Mutating an antibody Fv against a PqqD family protein

The target is a PqqD family protein from the Bacteroidota/Chlorobiota group: MRIKKSVAVSENGFVFDSSTGDSFNLNSIGREIVELMKNGSEQSEITQKIVERYEVEPAIFEQNLMDFQSMLKQFNLMEE

The starting Fv, numbered sequentially along each chain, is: VH: QVQLVQSGAEVKKPGASVKVSCKASGYDIITHPTNWVRQAPGQGLEWMGVIWPYFNVINYAQKVQGRVTMTADTSTSTAYMDLRSLRSDDTAVYYCARIDYLLGAPAMDVWGQGTTVTVSS VL: DIVMTQTPLSLSVTPGQPASISCKSSQSLDNPDLGTVLYWYLQKPGQPPQLLIYKASNRFSGVPDRFSGSGSGTDFTLKISRVEAEDVGIYYCMQAVTSPDTFGQGTKVEIK

Predicted complex (target, then binder):
Amino acid sequence: MRIKKSVAVSENGFVFDSSTGDSFNLNSIGREIVELMKNGSEQSEITQKIVERYEVEPAIFEQNLMDFQSMLKQFNLMEE
Amino acid sequence: QVQLVQSGAEVKKPGASVKVSCKASGYDIITHPTNWVRQAPGQGLEWMGVIWPYFNVINYAQKVQGRVTMTADTSTSTAYMDLRSLRSDDTAVYYCARIDYLLGAPAMDVWGQGTTVTVSS
Amino acid sequence: DIVMTQTPLSLSVTPGQPASISCKSSQSLDNPDLGTVLYWYLQKPGQPPQLLIYKASNRFSGVPDRFSGSGSGTDFTLKISRVEAEDVGIYYCMQAVTSPDTFGQGTKVEIK
């Protein structure tokens, strides 16, 4: 599950897809998830890194991670 | 019981602003995306945007881009939609709706009761 | 934006008889990861919309089995096997395969 190469993410969490012109913003958790996905990280690695760095409930985060990835698909940010 | 309760009806003049609230009970608004959808009199449904506080995702419909701000107050579990520079064609019932992912797809499973906004000169 | 077209726009049905509503999209609603991202909502008089069908054919919790959805690609159908008085309202199809979410024009169902 990978992010399209045309998608750029800034340090501020700005997301831009050069192939479509679409954009939106993310907070630090969202930005880090997208960066890990761009680098090809697996779901367990993403969960481990976010839980280590943020004060999040692991079960709630795992559910939100899967739903977030579904939203990224809806936004057409994911490779086929 | 999961429920969304919206603020009351508003009557506004062109050029004014309106801020509609949407209070979640039975769940925490931070954990689910919230859509805003409006319905002009005698017309169909029109998506206005989505906010997901957990990731601070905010995306607006192009038609209202620049005039709308969607926010959430996680301490009160309340979402807000602020629509500025009102026009007569902004007259509508405004709904908030919770997005839940059903078999991996986003569905509006809970809706607020609606807030009627009337913009008249 | 994906255009959603419903037919008919109005339907008058004798109680206990079937009803069928068509929804056509300007682009395929099939997605390899999300599935077929087509929904049906019912808006009863004076009420907000309520979810009936998600992913083209799945009944939402509490929806009677007289409601069924079918279709894929660009052609979809909602069927009500026996229309009851409580089924009166406006039925909307909606897609969420790609942002922005878009709705059909609605089909008003009345009892005659």

The site is largely helical. VH CDR-H2 covers a mostly hydrophobic patch that includes target Ile29, Ile33, Phe68 and Met71, beside the loop residue Asn27, while VL meets the more polar Ser70, Lys73 and Gln74. All structures here are modeled, and every binding outcome is a prediction drawn from them, not a measurement.

The first candidate has alanine in place of VL Ser99, which rests against target Phe75 and shares a backbone hydrogen bond with Gln74. With alanine installed, the Fv is predicted to be an equivalent binder. Both contacts persist, suggesting that neither needs the hydroxyl. The starting Fv remains the current lead.

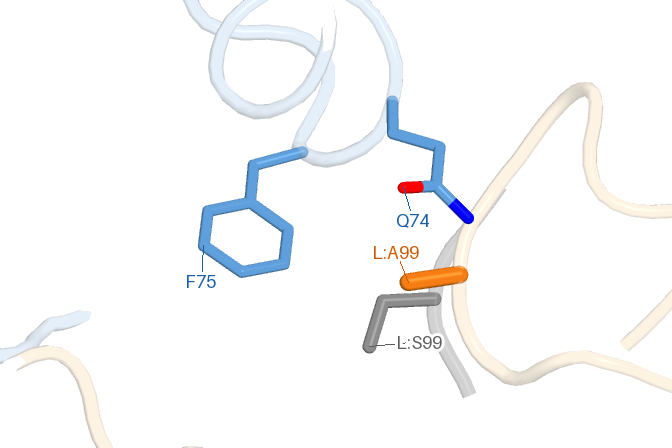
Alanine (orange) in place of VL Ser99 (gray), with target Gln74 and Phe75 (blue). Throughout, dashed lines are the polar contacts of just the one model drawn; the discussion ignores those that don't recur across predictions.

Next come tyrosine in place of VH His32 and histidine in place of VL Asn31. Neither original residue has a steady target contact. Against the current lead, the predicted advantage goes to the candidate. VL His31 now lies against target Lys73, while VH Tyr32 makes no lasting contact. The added packing may help, but the two effects cannot be separated. Both mutations are carried forward.

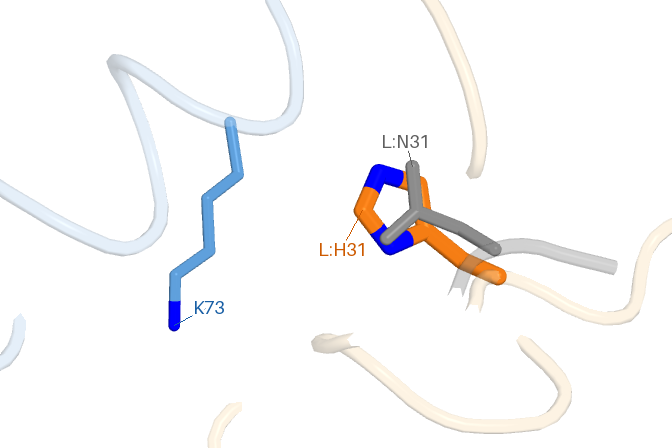
Histidine in place of VL Asn31, with target Lys73.

Another pairing puts histidine in place of VH Phe55 and glutamine in place of VL Ser99. The phenylalanine nestles among target Ile29, Ile33, Asn64 and Phe68, and the serine touches Phe75. Predicted affinity falls sharply. VH His55 keeps the backbone bond to target Asn27 but packs only against Phe68, while VL Gln99 touches target Gln74 and Phe75. A polar ring probably suits the hydrophobic patch poorly, though glutamine may share the blame.

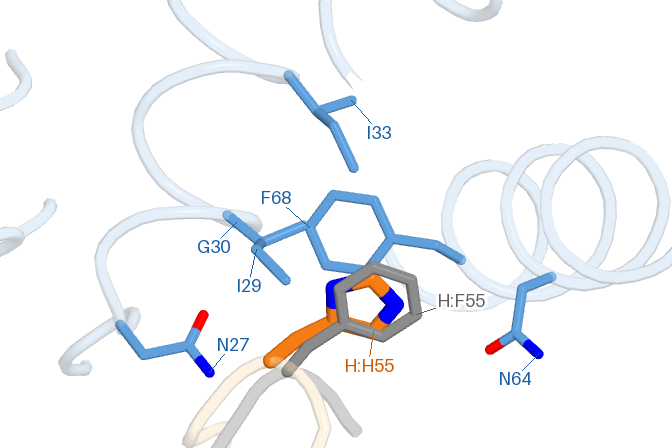
Histidine in place of VH Phe55, with target Asn27, Ile29, Ile33, Asn64 and Phe68.

Histidine in place of VH Thr31, which grazes target Ile60 and Asn64, comes with tyrosine in place of VL Asp101, which hydrogen-bonds to target Gln74. Relative to the current lead, computed affinity decreases. Histidine packs against both neighbors and bonds to Asn64, and tyrosine both touches and bonds to Gln74. VL Ser99 loses target Phe75, but the contacts offer no clear explanation.

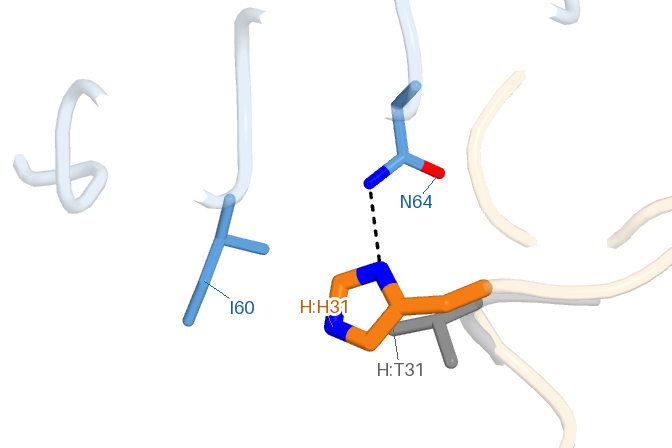
Histidine in place of VH Thr31, with target Ile60 and Asn64.

In CDR-L1, a candidate carries phenylalanine in place of VL Asp33 and histidine in place of VL Leu34. Both original residues touch target Lys73, and leucine also meets Ser70 and Gln74. With these installed, the Fv is expected to be a far inferior binder. Phenylalanine contacts target Glu80 instead of Lys73, histidine misses Gln74, and VL Ala96 loses its backbone bond to that glutamine. Together the mutations seem to loosen the hold on this end of the helix.

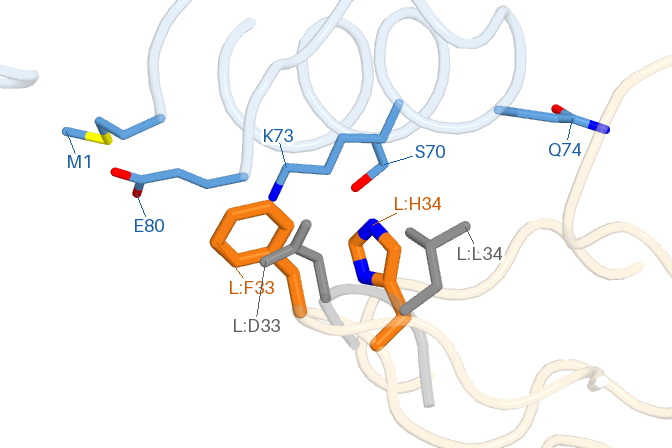
Phenylalanine and histidine in place of VL Asp33 and Leu34, with target Ser70, Lys73, Gln74 and Glu80.

Tyrosine in place of VH Ile58 enlarges a CDR-H2 residue that only brushes target Phe24. The modeled comparison favors the current lead. Tyrosine packs against target Asn25 and hydrogen-bonds to it, so the contacts leave the decline unexplained.

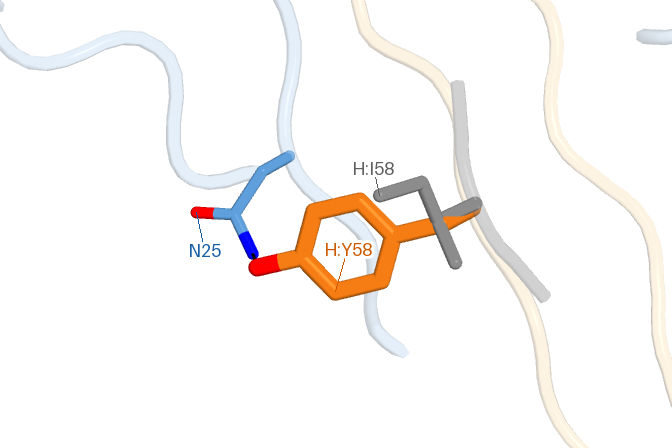
Tyrosine in place of VH Ile58, with target Asn25.

The next candidate has tyrosine in place of VL Leu34, which spans target Ser70, Lys73 and Gln74. With this mutation, predicted affinity falls. Tyrosine keeps the first two contacts but loses Gln74, as does the VL Ala96 backbone. The missing side-chain packing is a plausible cause.

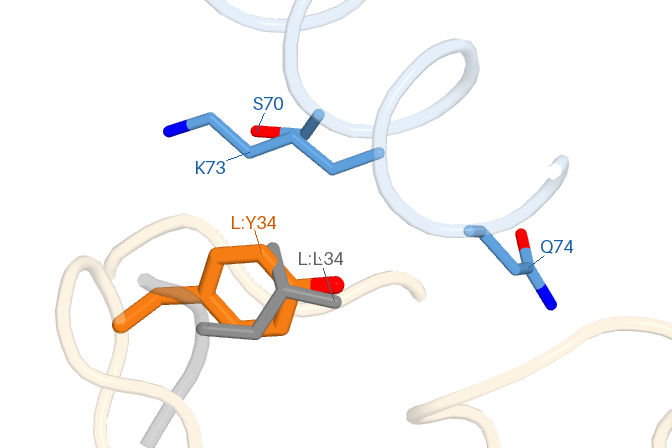
Tyrosine in place of VL Leu34, with target Ser70, Lys73 and Gln74.

Tryptophan in place of VL Leu34 offers the same three target residues a larger ring system. Computed affinity is maintained, and the current lead keeps leucine. Tryptophan reaches all three, although the VL Ala96 bond again disappears. This suggests that packing against target Gln74 matters more than that bond.

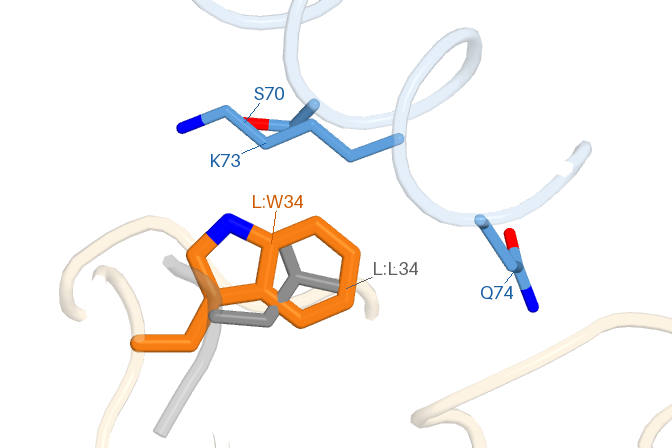
Tryptophan in place of VL Leu34, with target Ser70, Lys73 and Gln74.

Asparagine in place of VH Trp52 is paired with tyrosine in place of VL Asp33. The tryptophan bonds to target Asn64 and lies across it, Asp67, Phe68 and Met71, while the aspartate touches Lys73. The result is predicted to be a much poorer binder. VH Asn52 retains only target Met71, and VH Asn56 loses target Asn27. VL Tyr33 keeps target Lys73 and adds Met78 and Glu79, bonding to the latter's backbone. Losing the broad indole surface probably outweighs such gains, though neither mutation is tested alone.

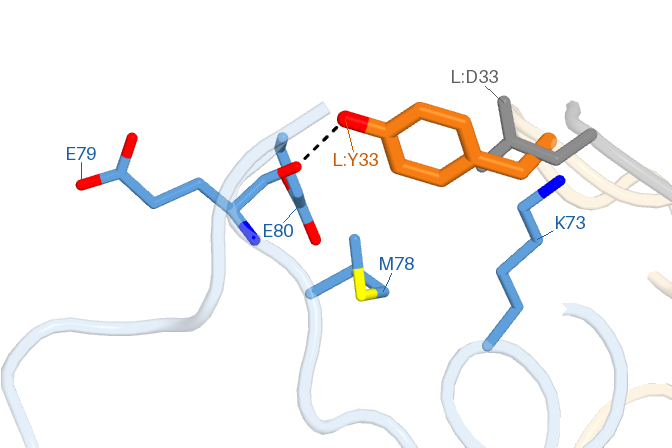
Tyrosine in place of VL Asp33, with target Lys73, Met78 and Glu79.

Glycine in place of VH Asn56 removes a side chain that leans on target Asn27. The predicted advantage goes to the candidate, by a wide margin. Glycine itself only skims target Asn25, Leu26 and Asn27, but the VH Pro53 backbone now bonds to Asn27, and VH Phe55 reaches target Gly30. Glycine's small size and backbone freedom likely let the loop settle closer. This becomes the current lead.

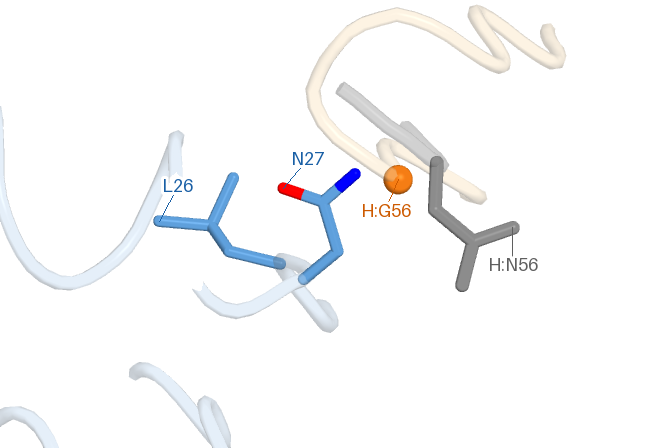
Glycine in place of VH Asn56, with target Leu26 and Asn27.

Serine in place of VH Gly56 adds a small side chain at that lightly touching position. Modeled affinity falls. Serine rests on target Asn27, as asparagine did, and the contacts just gained by VH Pro53 and Phe55 vanish. Despite new hydrogen bonds elsewhere, even a short side chain appears to prop the loop away.

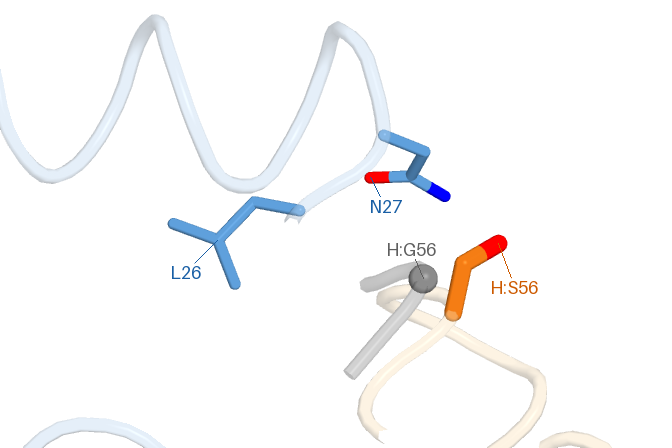
Serine in place of VH Gly56, with target Leu26 and Asn27.

Glutamine in place of VL Pro100 alters a CDR-L3 residue with no persistent target contact. Relative to the current lead, predicted affinity increases. Glutamine makes no steady contact either, but the interface shifts. VH Ile58 and VL His31 bond to the backbones of target Asn25 and Lys73, respectively, and VH Asn59 meets target Phe24. Meanwhile, VH Val57 leaves target Phe75, and backbone bonds from VH Gly104 and VL Ser99 lapse. Removing proline's constraint may let the Fv reseat. The mutation is carried forward.

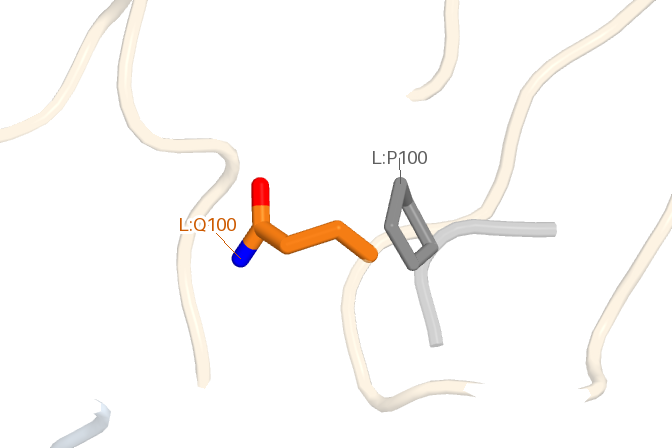
Glutamine in place of VL Pro100, with no target residue near enough to draw.

Back in CDR-H2, serine in place of VH Phe55 accompanies glutamine in place of VH Gly56. The phenylalanine covers target Ile29, Gly30, Ile33, Asn64 and Phe68, and the glycine skims the Asn27 loop. With both installed, the Fv is predicted to be a far inferior binder. Serine packs only against Phe68, glutamine leans on Asn27, and VH Pro53 loses its bond. Lost hydrophobic contact and crowding probably both contribute.

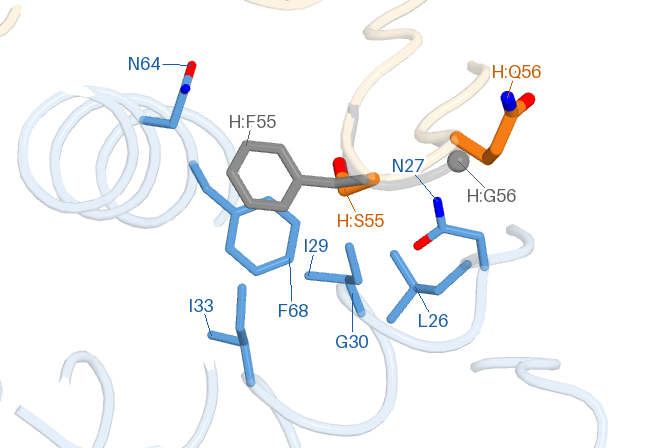
Serine and glutamine in place of VH Phe55 and Gly56, with target Asn27, Ile29, Ile33 and Phe68.

Arginine in place of VH Phe55 changes only the residue covering that patch. The computed advantage lies heavily with the current lead. Arginine keeps the backbone bond to target Asn27, touches Ile33 and Phe68 and bonds to Asn64, but gives up Ile29 and Gly30. VH Ile58 also loses its bond to target Asn25. A flexible, charged side chain seems a poor substitute for a flat, nonpolar ring here.

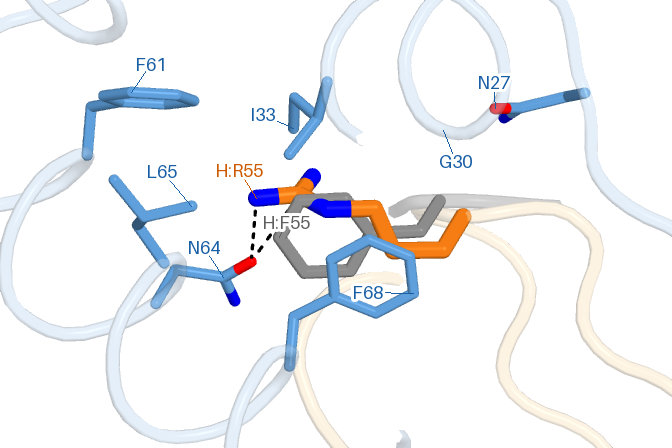
Arginine in place of VH Phe55, with target Asn27, Gly30, Ile33, Asn64 and Phe68.

Serine in place of VL Thr98 trims a residue whose backbone bonds to target Gln74. Predicted affinity stays about where it was. The bond survives, presumably because it does not depend on threonine's methyl group, and the current lead is unchanged.

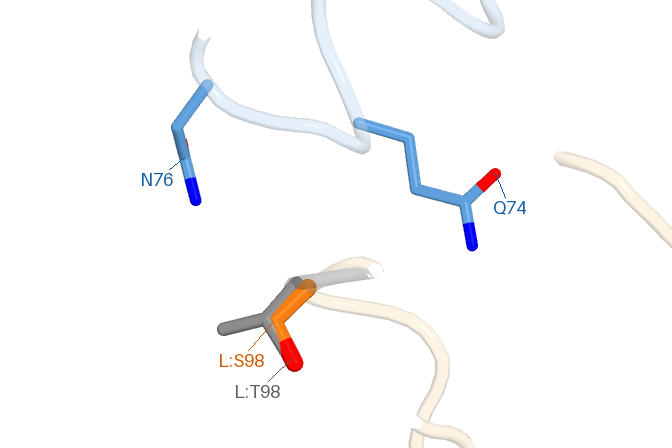
Serine in place of VL Thr98, with target Gln74 and Asn76.

The best design overall carries VH Tyr32 and Gly56 with VL His31 and Gln100. Its interface is modeled with confidence, and it is predicted to bind far better than the starting Fv: VH: QVQLVQSGAEVKKPGASVKVSCKASGYDIITYPTNWVRQAPGQGLEWMGVIWPYFGVINYAQKVQGRVTMTADTSTSTAYMDLRSLRSDDTAVYYCARIDYLLGAPAMDVWGQGTTVTVSS VL: DIVMTQTPLSLSVTPGQPASISCKSSQSLDHPDLGTVLYWYLQKPGQPPQLLIYKASNRFSGVPDRFSGSGSGTDFTLKISRVEAEDVGIYYCMQAVTSQDTFGQGTKVEIK

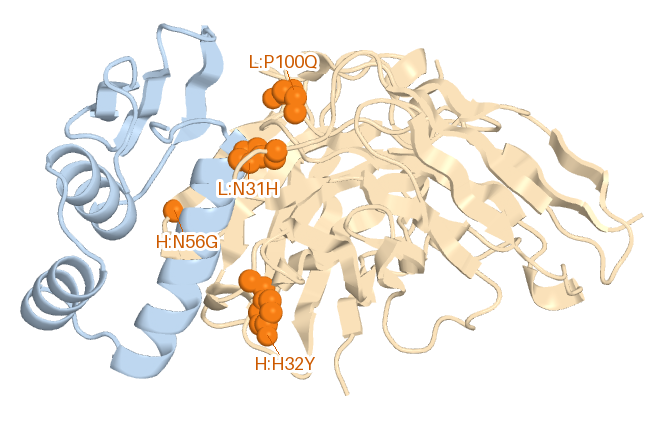
The final complex, with the target pale blue, the Fv pale orange and side chains that differ from the start as orange spheres.

Against this target, the predictions favor an aromatic CDR-H2, with VH Phe55 in the hydrophobic patch and probably VH Trp52 across the adjoining helix. They prefer glycine at VH position 56, where it seems to let the loop's backbone bond to target Asn27. In VL, they favor leucine or tryptophan at position 34, reaching target Gln74, and glutamine over proline at 100. VL His31 against target Lys73 is favored too, though tested only alongside VH Tyr32, and VL positions 98 and 99 tolerate small substitutions.

The predictions argue against polar or charged residues at VH 55, side chains at VH 56, and tyrosine at VH 58 or VL 34. Extra side-chain hydrogen bonds alone are a poor guide: the favored designs preserve hydrophobic packing and bring the antibody's backbone against the target.